Student: What is the target, and where does the binder sit?

Tutor: It is a TetR/AcrR family transcriptional regulator C-terminal domain-containing protein from Negativicutes. The site is a mostly helical surface mixing hydrophobic and charged side chains.

Student: The target sequence is: MITRQTTKEILAASIMELAKRKSVDKITVKEIAGNCNLTSPTFYHHFQDKYQLLAWIYNRKLEALFTSASGIVSWHQMLMAVCSPLQDNRAFYSNVLKNTAGQTSFRYRTNDYAIALLVKCLQECNGGKKLPADILFFLRFYMRACSETINDWFLEGEKISLEELTALLDAAMPEPLEPYLKPQPGLAAGNLQNGF

The starting nanobody is: EVQLVESGGGLVQPGGSLRLSCAASGRNFDLFDMGWFRQAPGKGRELVASIFFNGDSTYYPDSVEGRFTISRDNAKRMVYLQMNSLRAEDTAVYYCAAEDVLSYSDDYDYWGQGTQVTVSS

The predicted pose of the binder on its target:
């Protein structure tokens, strides 16, 4: 059976290849589409702009982490897993992190997306009820701190191991988040998987 | 700064179909849960469909389940409501609404102007 790439995947491969030689802020939609024998209208059918494509490359990996097929059952494993793509393609993610800013910021778009996925996951574990406002505040605070710390660690050359980094991030968790992000004693495994 | 504009309303016979569209402007459409609400004369607004920010989960009340379908296109910043097997009791003004997943508010943050749907023989 032949497995075929989607158009989004073809466009993703194109910008990732171009990013080996050029800052992502200087890559045009025309270049992205042309590099994979597609047109600019075809690109715009799938993405509003190249920054949506850049975020999509990482965000689809985030989505996969929140499924039972991922095997992720703890916050520590989640922290390890969100860093893994950065280490698997250092040149690309260094380019993207350094060369996007403001409303085009890769880190802003992907961190907020990760928070949204986690909020959805936690609410599903609690019968669909919205998170208390203070819990949402702590979650946004903590996730942004984690994201910026990970980005700095990555861009500064990964001076400590990933295991050390994730242990410190876990230790920095605000106490009110612990019932939400850590397994509760006596909960069924299904509840934990729905949480992550 | 987010604006929602509905279209596609109109007059339709019972058993007919309509497709409503909602165009969104502003940033962060990818982080909004979207919903369609309706309000019949003299009644409160009721949710008739909702869809998560990433499109992976939808909700419908029993009154429209199996007849209405919500979808979204994040590239085009569009939300759609396909309404099939329309009945007289579906007559209402239909509103597109958006909720920022990261908002501390319990309410939908942004609302469109509404579009009239009238089901009459």
């Amino acid at each position: 059976m032949i497995t075929r790439q989607t158009t989004k995947e073809i466009l993703a491969a194109s910008i990732m290849e171009l990013a080996k030689r050029k800052s992502v802020d200087k890559i045009t939609v025309k270049e992205i589409a042309g590099n994979c024998n597609l047109t600019s209208p075809t690109f715009y059918h799938h993405f509003q702009d190249k920054y949506q494509l850049l975020a999509w490359i990482y965000n689809r990996k985030l989505e996969a982490l929140f499924t039972s097929a991922s095997g992720i059952v703890s916050w520590h494993q989640m922290l390890m897993a969100v860093c893994s793509p950065l280490q698997d393609n250092r040149a690309f993610y260094s380019n993207v992190l350094k060369n996007t800013a403001g409303q085009t910021s890769f880190r802003y778009r992907t961190n907020d997306y990760a928070i949204a996925l986690l909020v959805k996951c936690l609410q599903e574990c609690n019968g669909g009820k919205k998170l208390p406002a203070d819990i949402l505040f702590f979650l946004r605070f903590y996730m942004r701190a984690c994201s910026e710390t990970i980005n700095d660690w990555f861009l500064e050359g990964e001076k400590i191991s990933l295991e050390e980094l994730t242990a410190l991030l876990d230790a920095a968790m605000p106490e009110p988040l612990e019932p939400y992000l850590k397994p509760q004693p006596g909960l069924a495994a299904g509840n934990l998987q729905n949480g992550f | 700064e987010v604006q929602l504009v509905e279209s596609g309303g109109g007059l339709v016979q019972p058993g007919g179909s309509l497709r409503l569209s909602c165009a969104a402007s502003g940033r962060n459409f990818d982080l909004f849960d979207m919903g369609w609400f309706r309000q019949a004369p003299g009644k409160g607004r009721e949710l008739v469909a909702s869809i998560f920010f990433n499109g992976d989960s939808t909700y419908y009340p029993d009154s429209v389940e199996g007849r209405f379908t919500i979808s979204r296109d994040n590239a085009k910043r569009m939300v759609y409501l396909q309404m099939n097997s329309l009945r007289a009791e579906d007559t209402a003004v239909y509103y597109c609404a958006a909720e920022d997943v990261l908002s501390y508010s319990d309410d939908y943050d942004y609302w469109g102007q509404g579009t009239q749907v009238t089901v009459s023989s």

Tutor: Numbering runs sequentially along each chain, without an antibody scheme. All structures and outcomes here are computational predictions, unconfirmed by experiment. Mutations are always in the binder, and the partners they touch are the target's.

Student: What does R27Y+N28L+F53Y do? In CDR1, Arg27 has no steady partner and Asn28 grazes Tyr108; CDR2's Phe53 rests on Tyr113, Ala116, Leu117 and Lys120.

Tutor: The modelled interface deteriorates. Tyr27 and Leu28 reach target Asp112, but the pose shifts, and Tyr53 hydrogen-bonds to Glu124 while leaving Tyr113, Ala116 and Leu117. Its hydroxyl may suit that hydrophobic patch poorly, though no mutation is isolated.

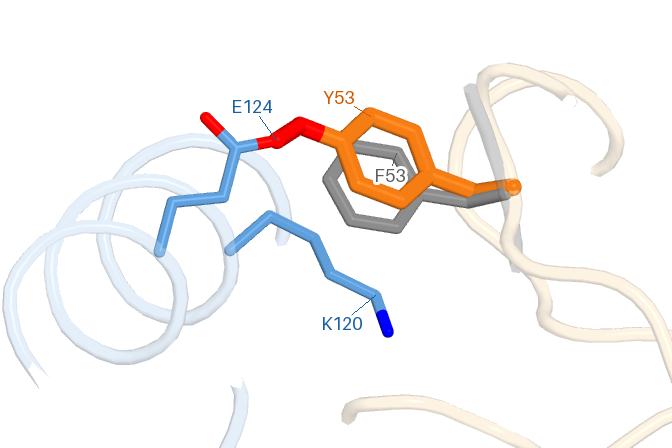
F53Y by target Lys120 and Glu124, old binder superposed on the new pose, with the old side chain gray, the new orange and target residues blue. Dashes in these pictures mark polar contacts in a single prediction; the text follows the consensus of the predictions, so the two can differ.

Student: And F52Y+Y104H? Phe52 in CDR2 touches Lys120 and Glu124; Tyr104 in CDR3 touches Leu136 and Phe137.

Tutor: The modelled interface deteriorates sharply, with no reliable pose to inspect. A smaller, more polar histidine may cover those hydrophobic residues poorly, but either mutation could be responsible.

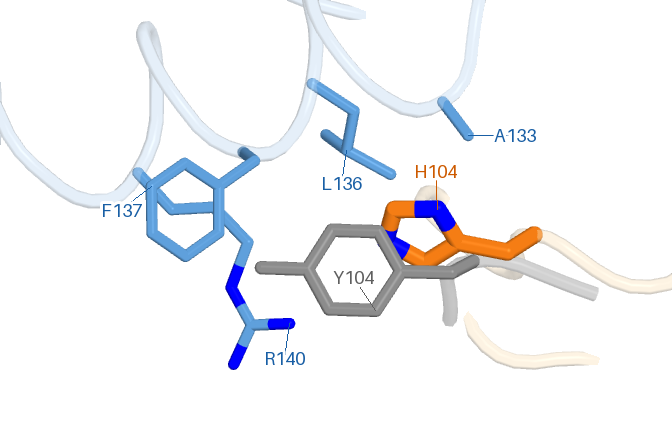
Y104H superposed on the earlier pose, with target Leu136 and Phe137.

Student: What about L31V+E99D? CDR1's Leu31 lies against Asp112 and Tyr113, and CDR3's Glu99 forms a salt bridge with Lys130.

Tutor: The modelled interface improves, making this the incumbent. Val31 adds Ala116, Asp99 keeps the bridge, and the backbone of binder Asn74 replaces Asp30 in hydrogen-bonding to target Gln52. Shorter side chains perhaps seat the binder more snugly; the credit belongs to the pair.

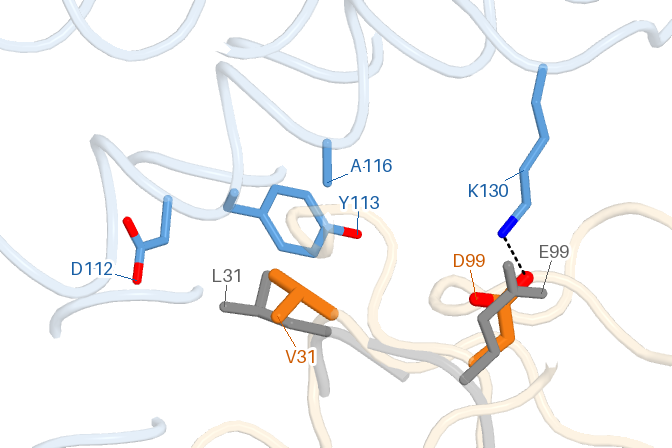
L31V+E99D with target Asp112, Tyr113, Ala116 and Lys130.

Student: How does V101M+L102E fare in CDR3? Val101 touches Ala116, Val119 and Lys120. Leu102 touches Asp112, Ile115 and Arg140, also hydrogen-bonding to that arginine through its backbone.

Tutor: No trustworthy pose emerges, and the modelled interface deteriorates severely. Glutamate would put negative charge beside target Asp112 and hydrophobic Ile115, while methionine may crowd its spot.

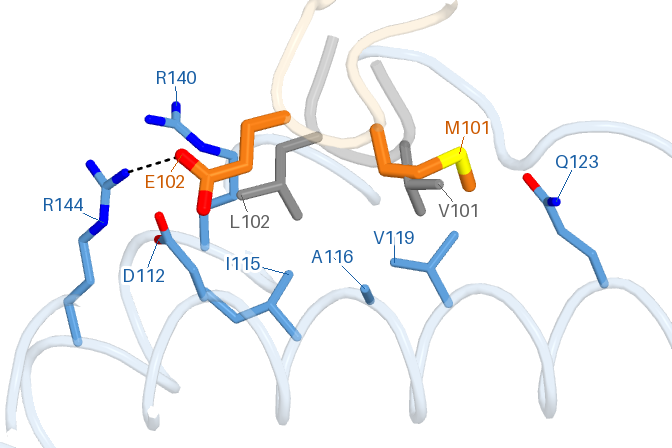
V101M+L102E near target Asp112, Ile115, Val119 and Arg140.

Student: Consider V31W+D33E+V101I. Val31 meets Asp112, Tyr113 and Ala116, CDR1's Asp33 bridges to Lys120, and Val101 meets Ala116, Val119 and Lys120.

Tutor: The modelled interface deteriorates greatly. Ile101 keeps its partners, but Trp31 loses Tyr113 and Glu33 loses the bridge. All three are larger, so they may spoil a close fit.

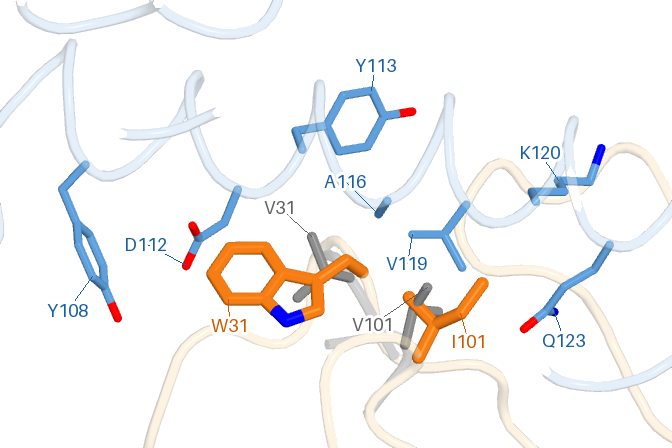
V31W+V101I with target Asp112, Tyr113, Ala116, Val119 and Lys120.

Student: And F53R+S105G+D106N? Phe53 covers its patch around Leu117. In CDR3, Ser105's backbone hydrogen-bonds to Lys130, which Asp106 only brushes.

Tutor: There is a steep deterioration in the modelled interface, and no dependable pose. Arginine plausibly suits a hydrophobic patch beside target Lys120 badly, though glycine could also loosen CDR3.

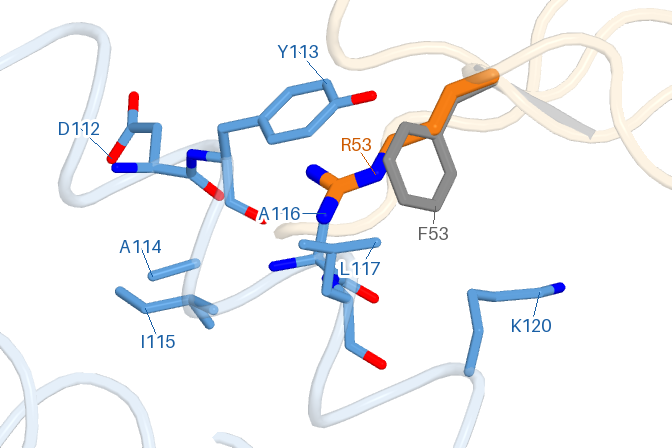
F53R superposed on the earlier pose, with target Tyr113, Ala116, Leu117 and Lys120.

Student: What about F52Y alone? In the incumbent, Phe52 leans on Lys120.

Tutor: The modelled interface is essentially unchanged, so the incumbent stays. Tyr52 keeps that contact and its hydroxyl adds none. This points toward Y104H in the earlier pair, although the background differs.

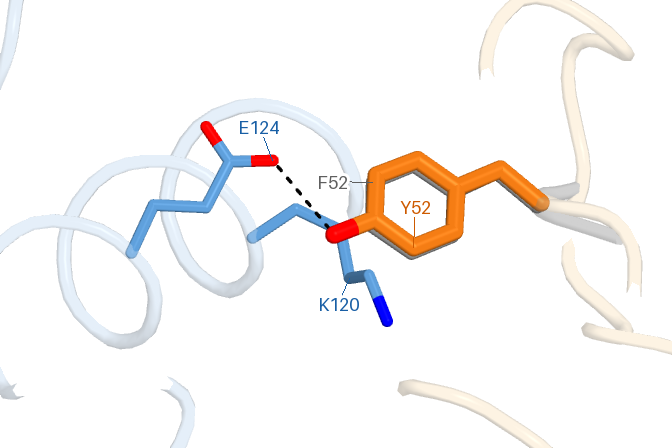
F52Y with target Lys120 and Glu124.

Student: And L102W? Leu102 sits against Asp112, Ile115 and Arg140.

Tutor: The modelled interface deteriorates heavily. Trp102 reaches Leu136 but loses Asp112 and the backbone bond to Arg140, while binder Tyr104 leaves Leu136 and Phe137. The bulky ring seems to displace its neighbor.

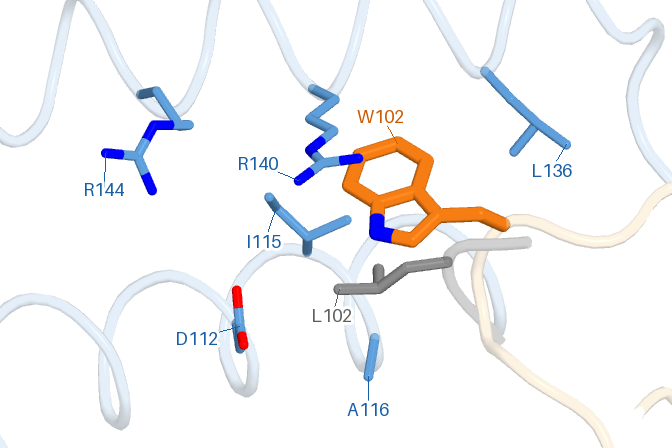
L102W with target Ile115, Leu136 and Arg140.

Student: What does S57K do? Ser57 in CDR2 has no lasting contact.

Tutor: It improves the modelled interface and joins the incumbent. Lys57 forms a salt bridge with target Glu124, probably because it supplies both the reach and the positive charge serine lacks.

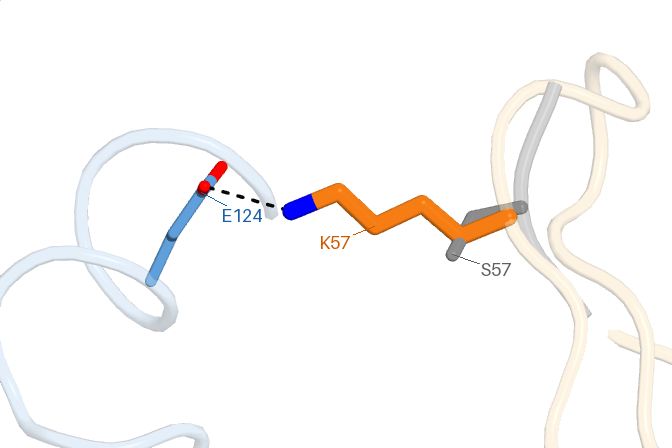
S57K with target Glu124.

Student: And K57Y+D99A? These residues bridge to Glu124 and Lys130, respectively.

Tutor: The modelled interface deteriorates drastically. Neither replacement finds a steady partner, and the pose moves. Removing two charge pairs likely explains it, though their shares are unknown.

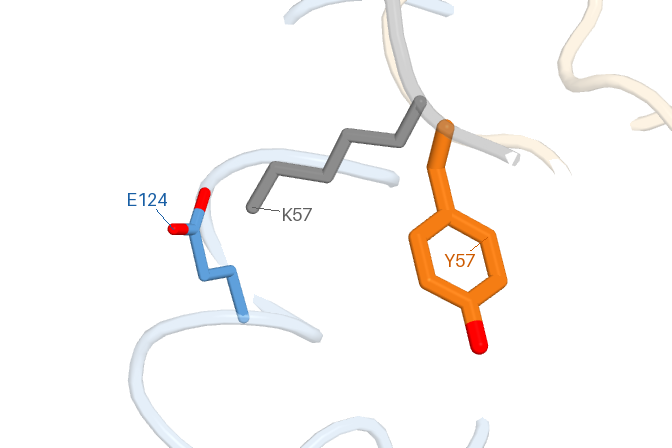
K57Y with target Glu124.

Student: How about F53W? Phe53 still contacts Tyr113, Ala116, Leu117 and Lys120.

Tutor: Here the modelled interface deteriorates badly. Trp53 retains only Lys120, and binder residues 31, 52 and 75 lose contacts too. The patch apparently accommodates a phenyl ring but not the larger indole.

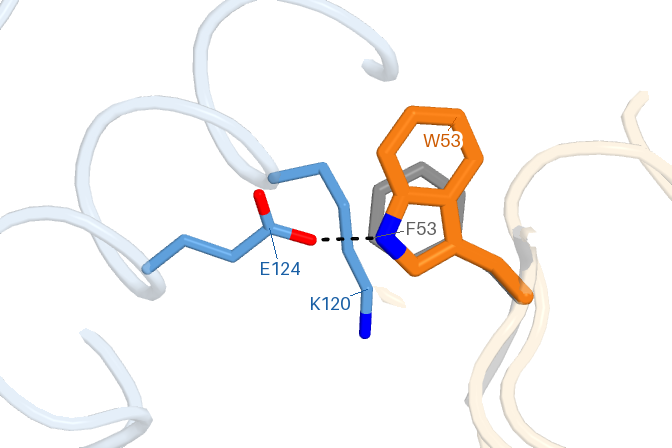
F53W with target Lys120 and Glu124, old binder superposed on the new pose.

Student: And K57L+S103P? Lys57 pairs with Glu124, while CDR3's Ser103 skims Leu136.

Tutor: A large deterioration of the modelled interface follows, without a credible pose. Leucine cannot form the bridge, but the earlier incumbent held its pose without one, so proline may also distort CDR3.

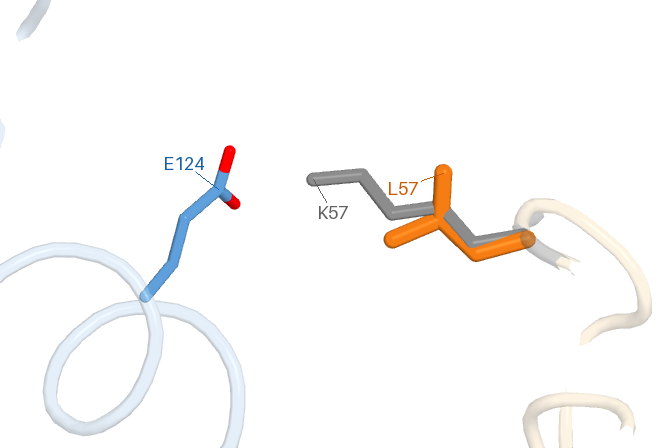
K57L superposed on the earlier pose, with target Glu124.

Student: What about D30F+S103R? CDR1's Asp30 only grazes Gln52 and Tyr113, and Ser103 grazes Leu136.

Tutor: The modelled interface holds about level, and the incumbent remains. Phe30 spreads over Tyr108, Arg109, Asp112 and Tyr113, while Arg103 stays marginal. Binder Tyr104 loses Leu136 and Phe137, so gains and losses may cancel.

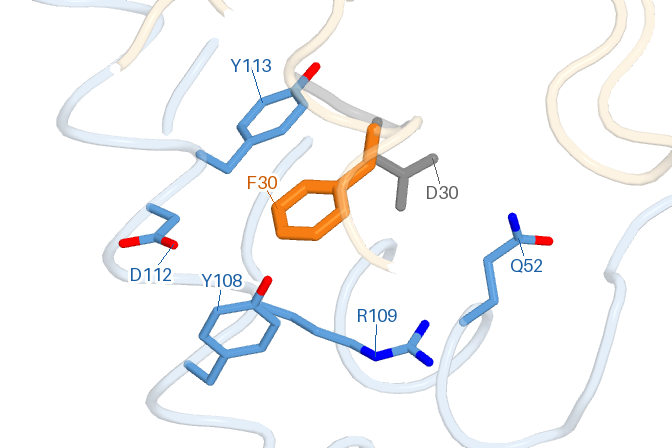
D30F with target Tyr108, Arg109, Asp112 and Tyr113.

Student: And F52K, where Phe52 rests against Lys120?

Tutor: Little changes in the modelled interface, so it is not kept. Lys52 still lies along target Lys120, whose salt bridge passes from binder Asp33 to Asp56. A ring seems optional here.

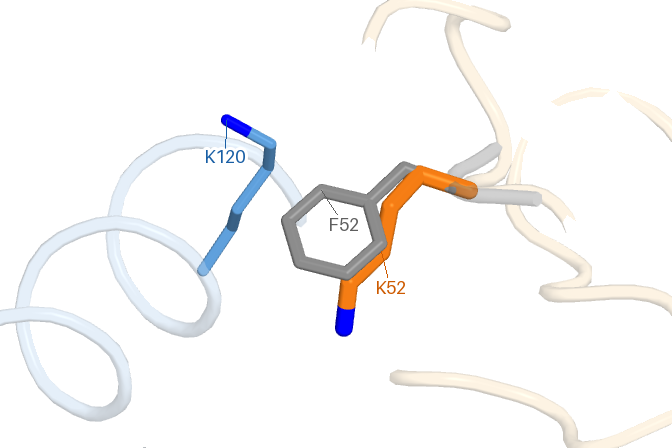
F52K with target Lys120.

Student: What does F29V+F52W+D56S do? Phe52 touches Lys120; Phe29 in CDR1 and Asp56 in CDR2 have no steady partners.

Tutor: The modelled interface improves, and all three enter the incumbent. Trp52 spans Lys120 and Glu124, binder Leu102 gains Ala116, and Val29 and Ser56 remain without partners. The broader ring is a plausible cause, but is not tested alone.

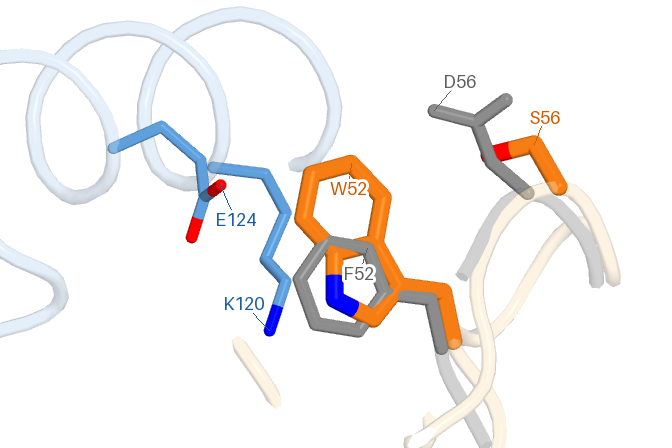
F52W+D56S with target Lys120 and Glu124.

Student: How does Y104S fare? Tyr104 now lies on Ala133 and Leu136.

Tutor: The modelled interface deteriorates. Ser104 keeps only Ala133, probably being too small to cover the leucine. Farther away, binder Asp30 loses a bridge to Arg109 and Val31 loses Tyr113.

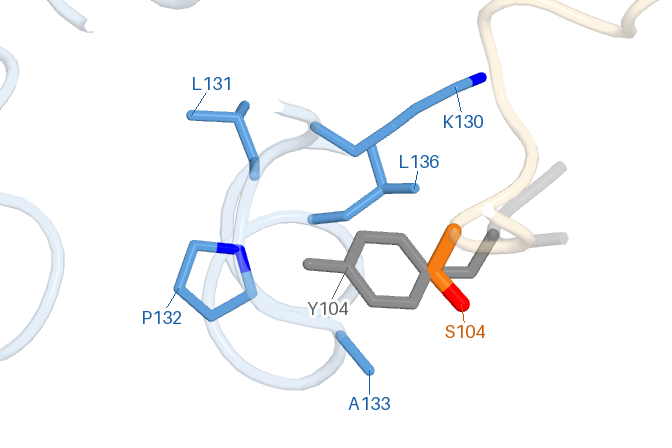
Y104S with target Ala133 and Leu136.

Student: And Y104T, replacing that same ring on Ala133 and Leu136?

Tutor: Again the modelled interface deteriorates. Thr104 touches both residues, yet the same CDR1 contacts vanish and binder Leu102 packs less against Arg140. Tyrosine's larger surface may steady the whole pose.

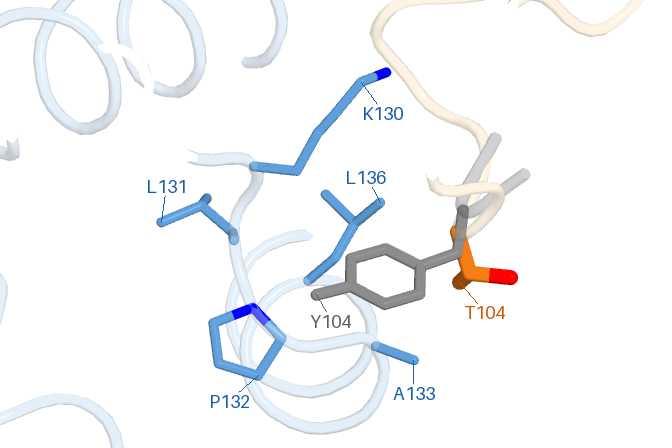
Y104T with target Ala133 and Leu136.

Student: What about D33N? Asp33 forms a salt bridge with Lys120.

Tutor: The modelled interface deteriorates dramatically. Asn33 hardly reaches Lys120, and binder residues 30, 31 and 102 lose contacts. Asparagine is similar in size but neutral, so charge likely matters; the earlier loss of the bridge with glutamate suggests length does too.

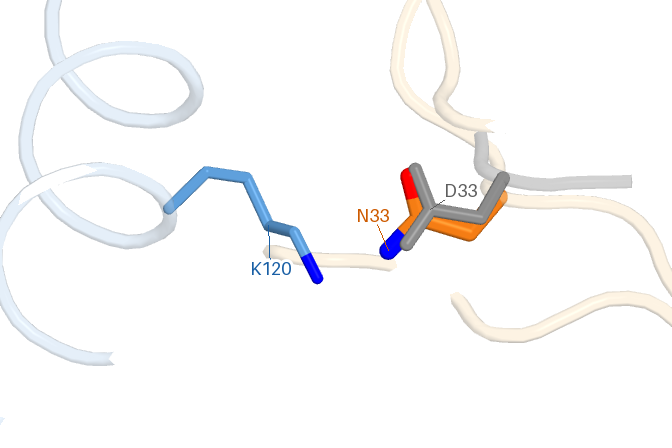
D33N with target Lys120.

Student: Which design is best overall?

Tutor: The one carrying F29V+L31V+F52W+D56S+S57K+E99D. Its modelled interface is confidently predicted and greatly improved over the start. Its sequence is: EVQLVESGGGLVQPGGSLRLSCAASGRNVDVFDMGWFRQAPGKGRELVASIWFNGSKTYYPDSVEGRFTISRDNAKRMVYLQMNSLRAEDTAVYYCAADDVLSYSDDYDYWGQGTQVTVSS

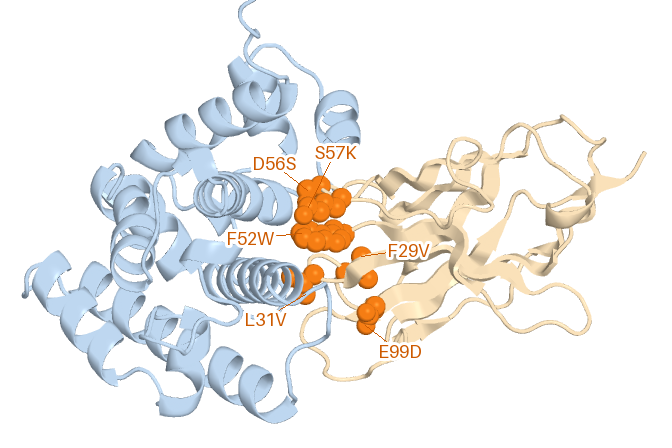
The final complex, target pale blue and binder pale orange, with side chains differing from the start as orange spheres.

Student: So what does this target want from a binder?

Tutor: The predictions favor closely fitting hydrophobic side chains along the target surface from Tyr113 to Lys120: Phe53, Leu102, and compact valines at binder positions 31 and 101. Tyr104 covers target Ala133 and Leu136. Position 52 is more tolerant, with tryptophan in the best design.

Around these, they favor complementary charges: binder Asp33 for Lys120, Lys57 for Glu124 and Asp99 for Lys130. Framework residues Asn74, Ala75 and Arg77 add contacts around target His46 to Gln52, but are never varied.

The predictions argue against tryptophan at 53 or 102, a small side chain at 104, and neutralizing Asp33. With less certainty, because those mutations come in groups, they also disfavor polar or charged replacements at 53 and 102 and removing the charges at 57 and 99.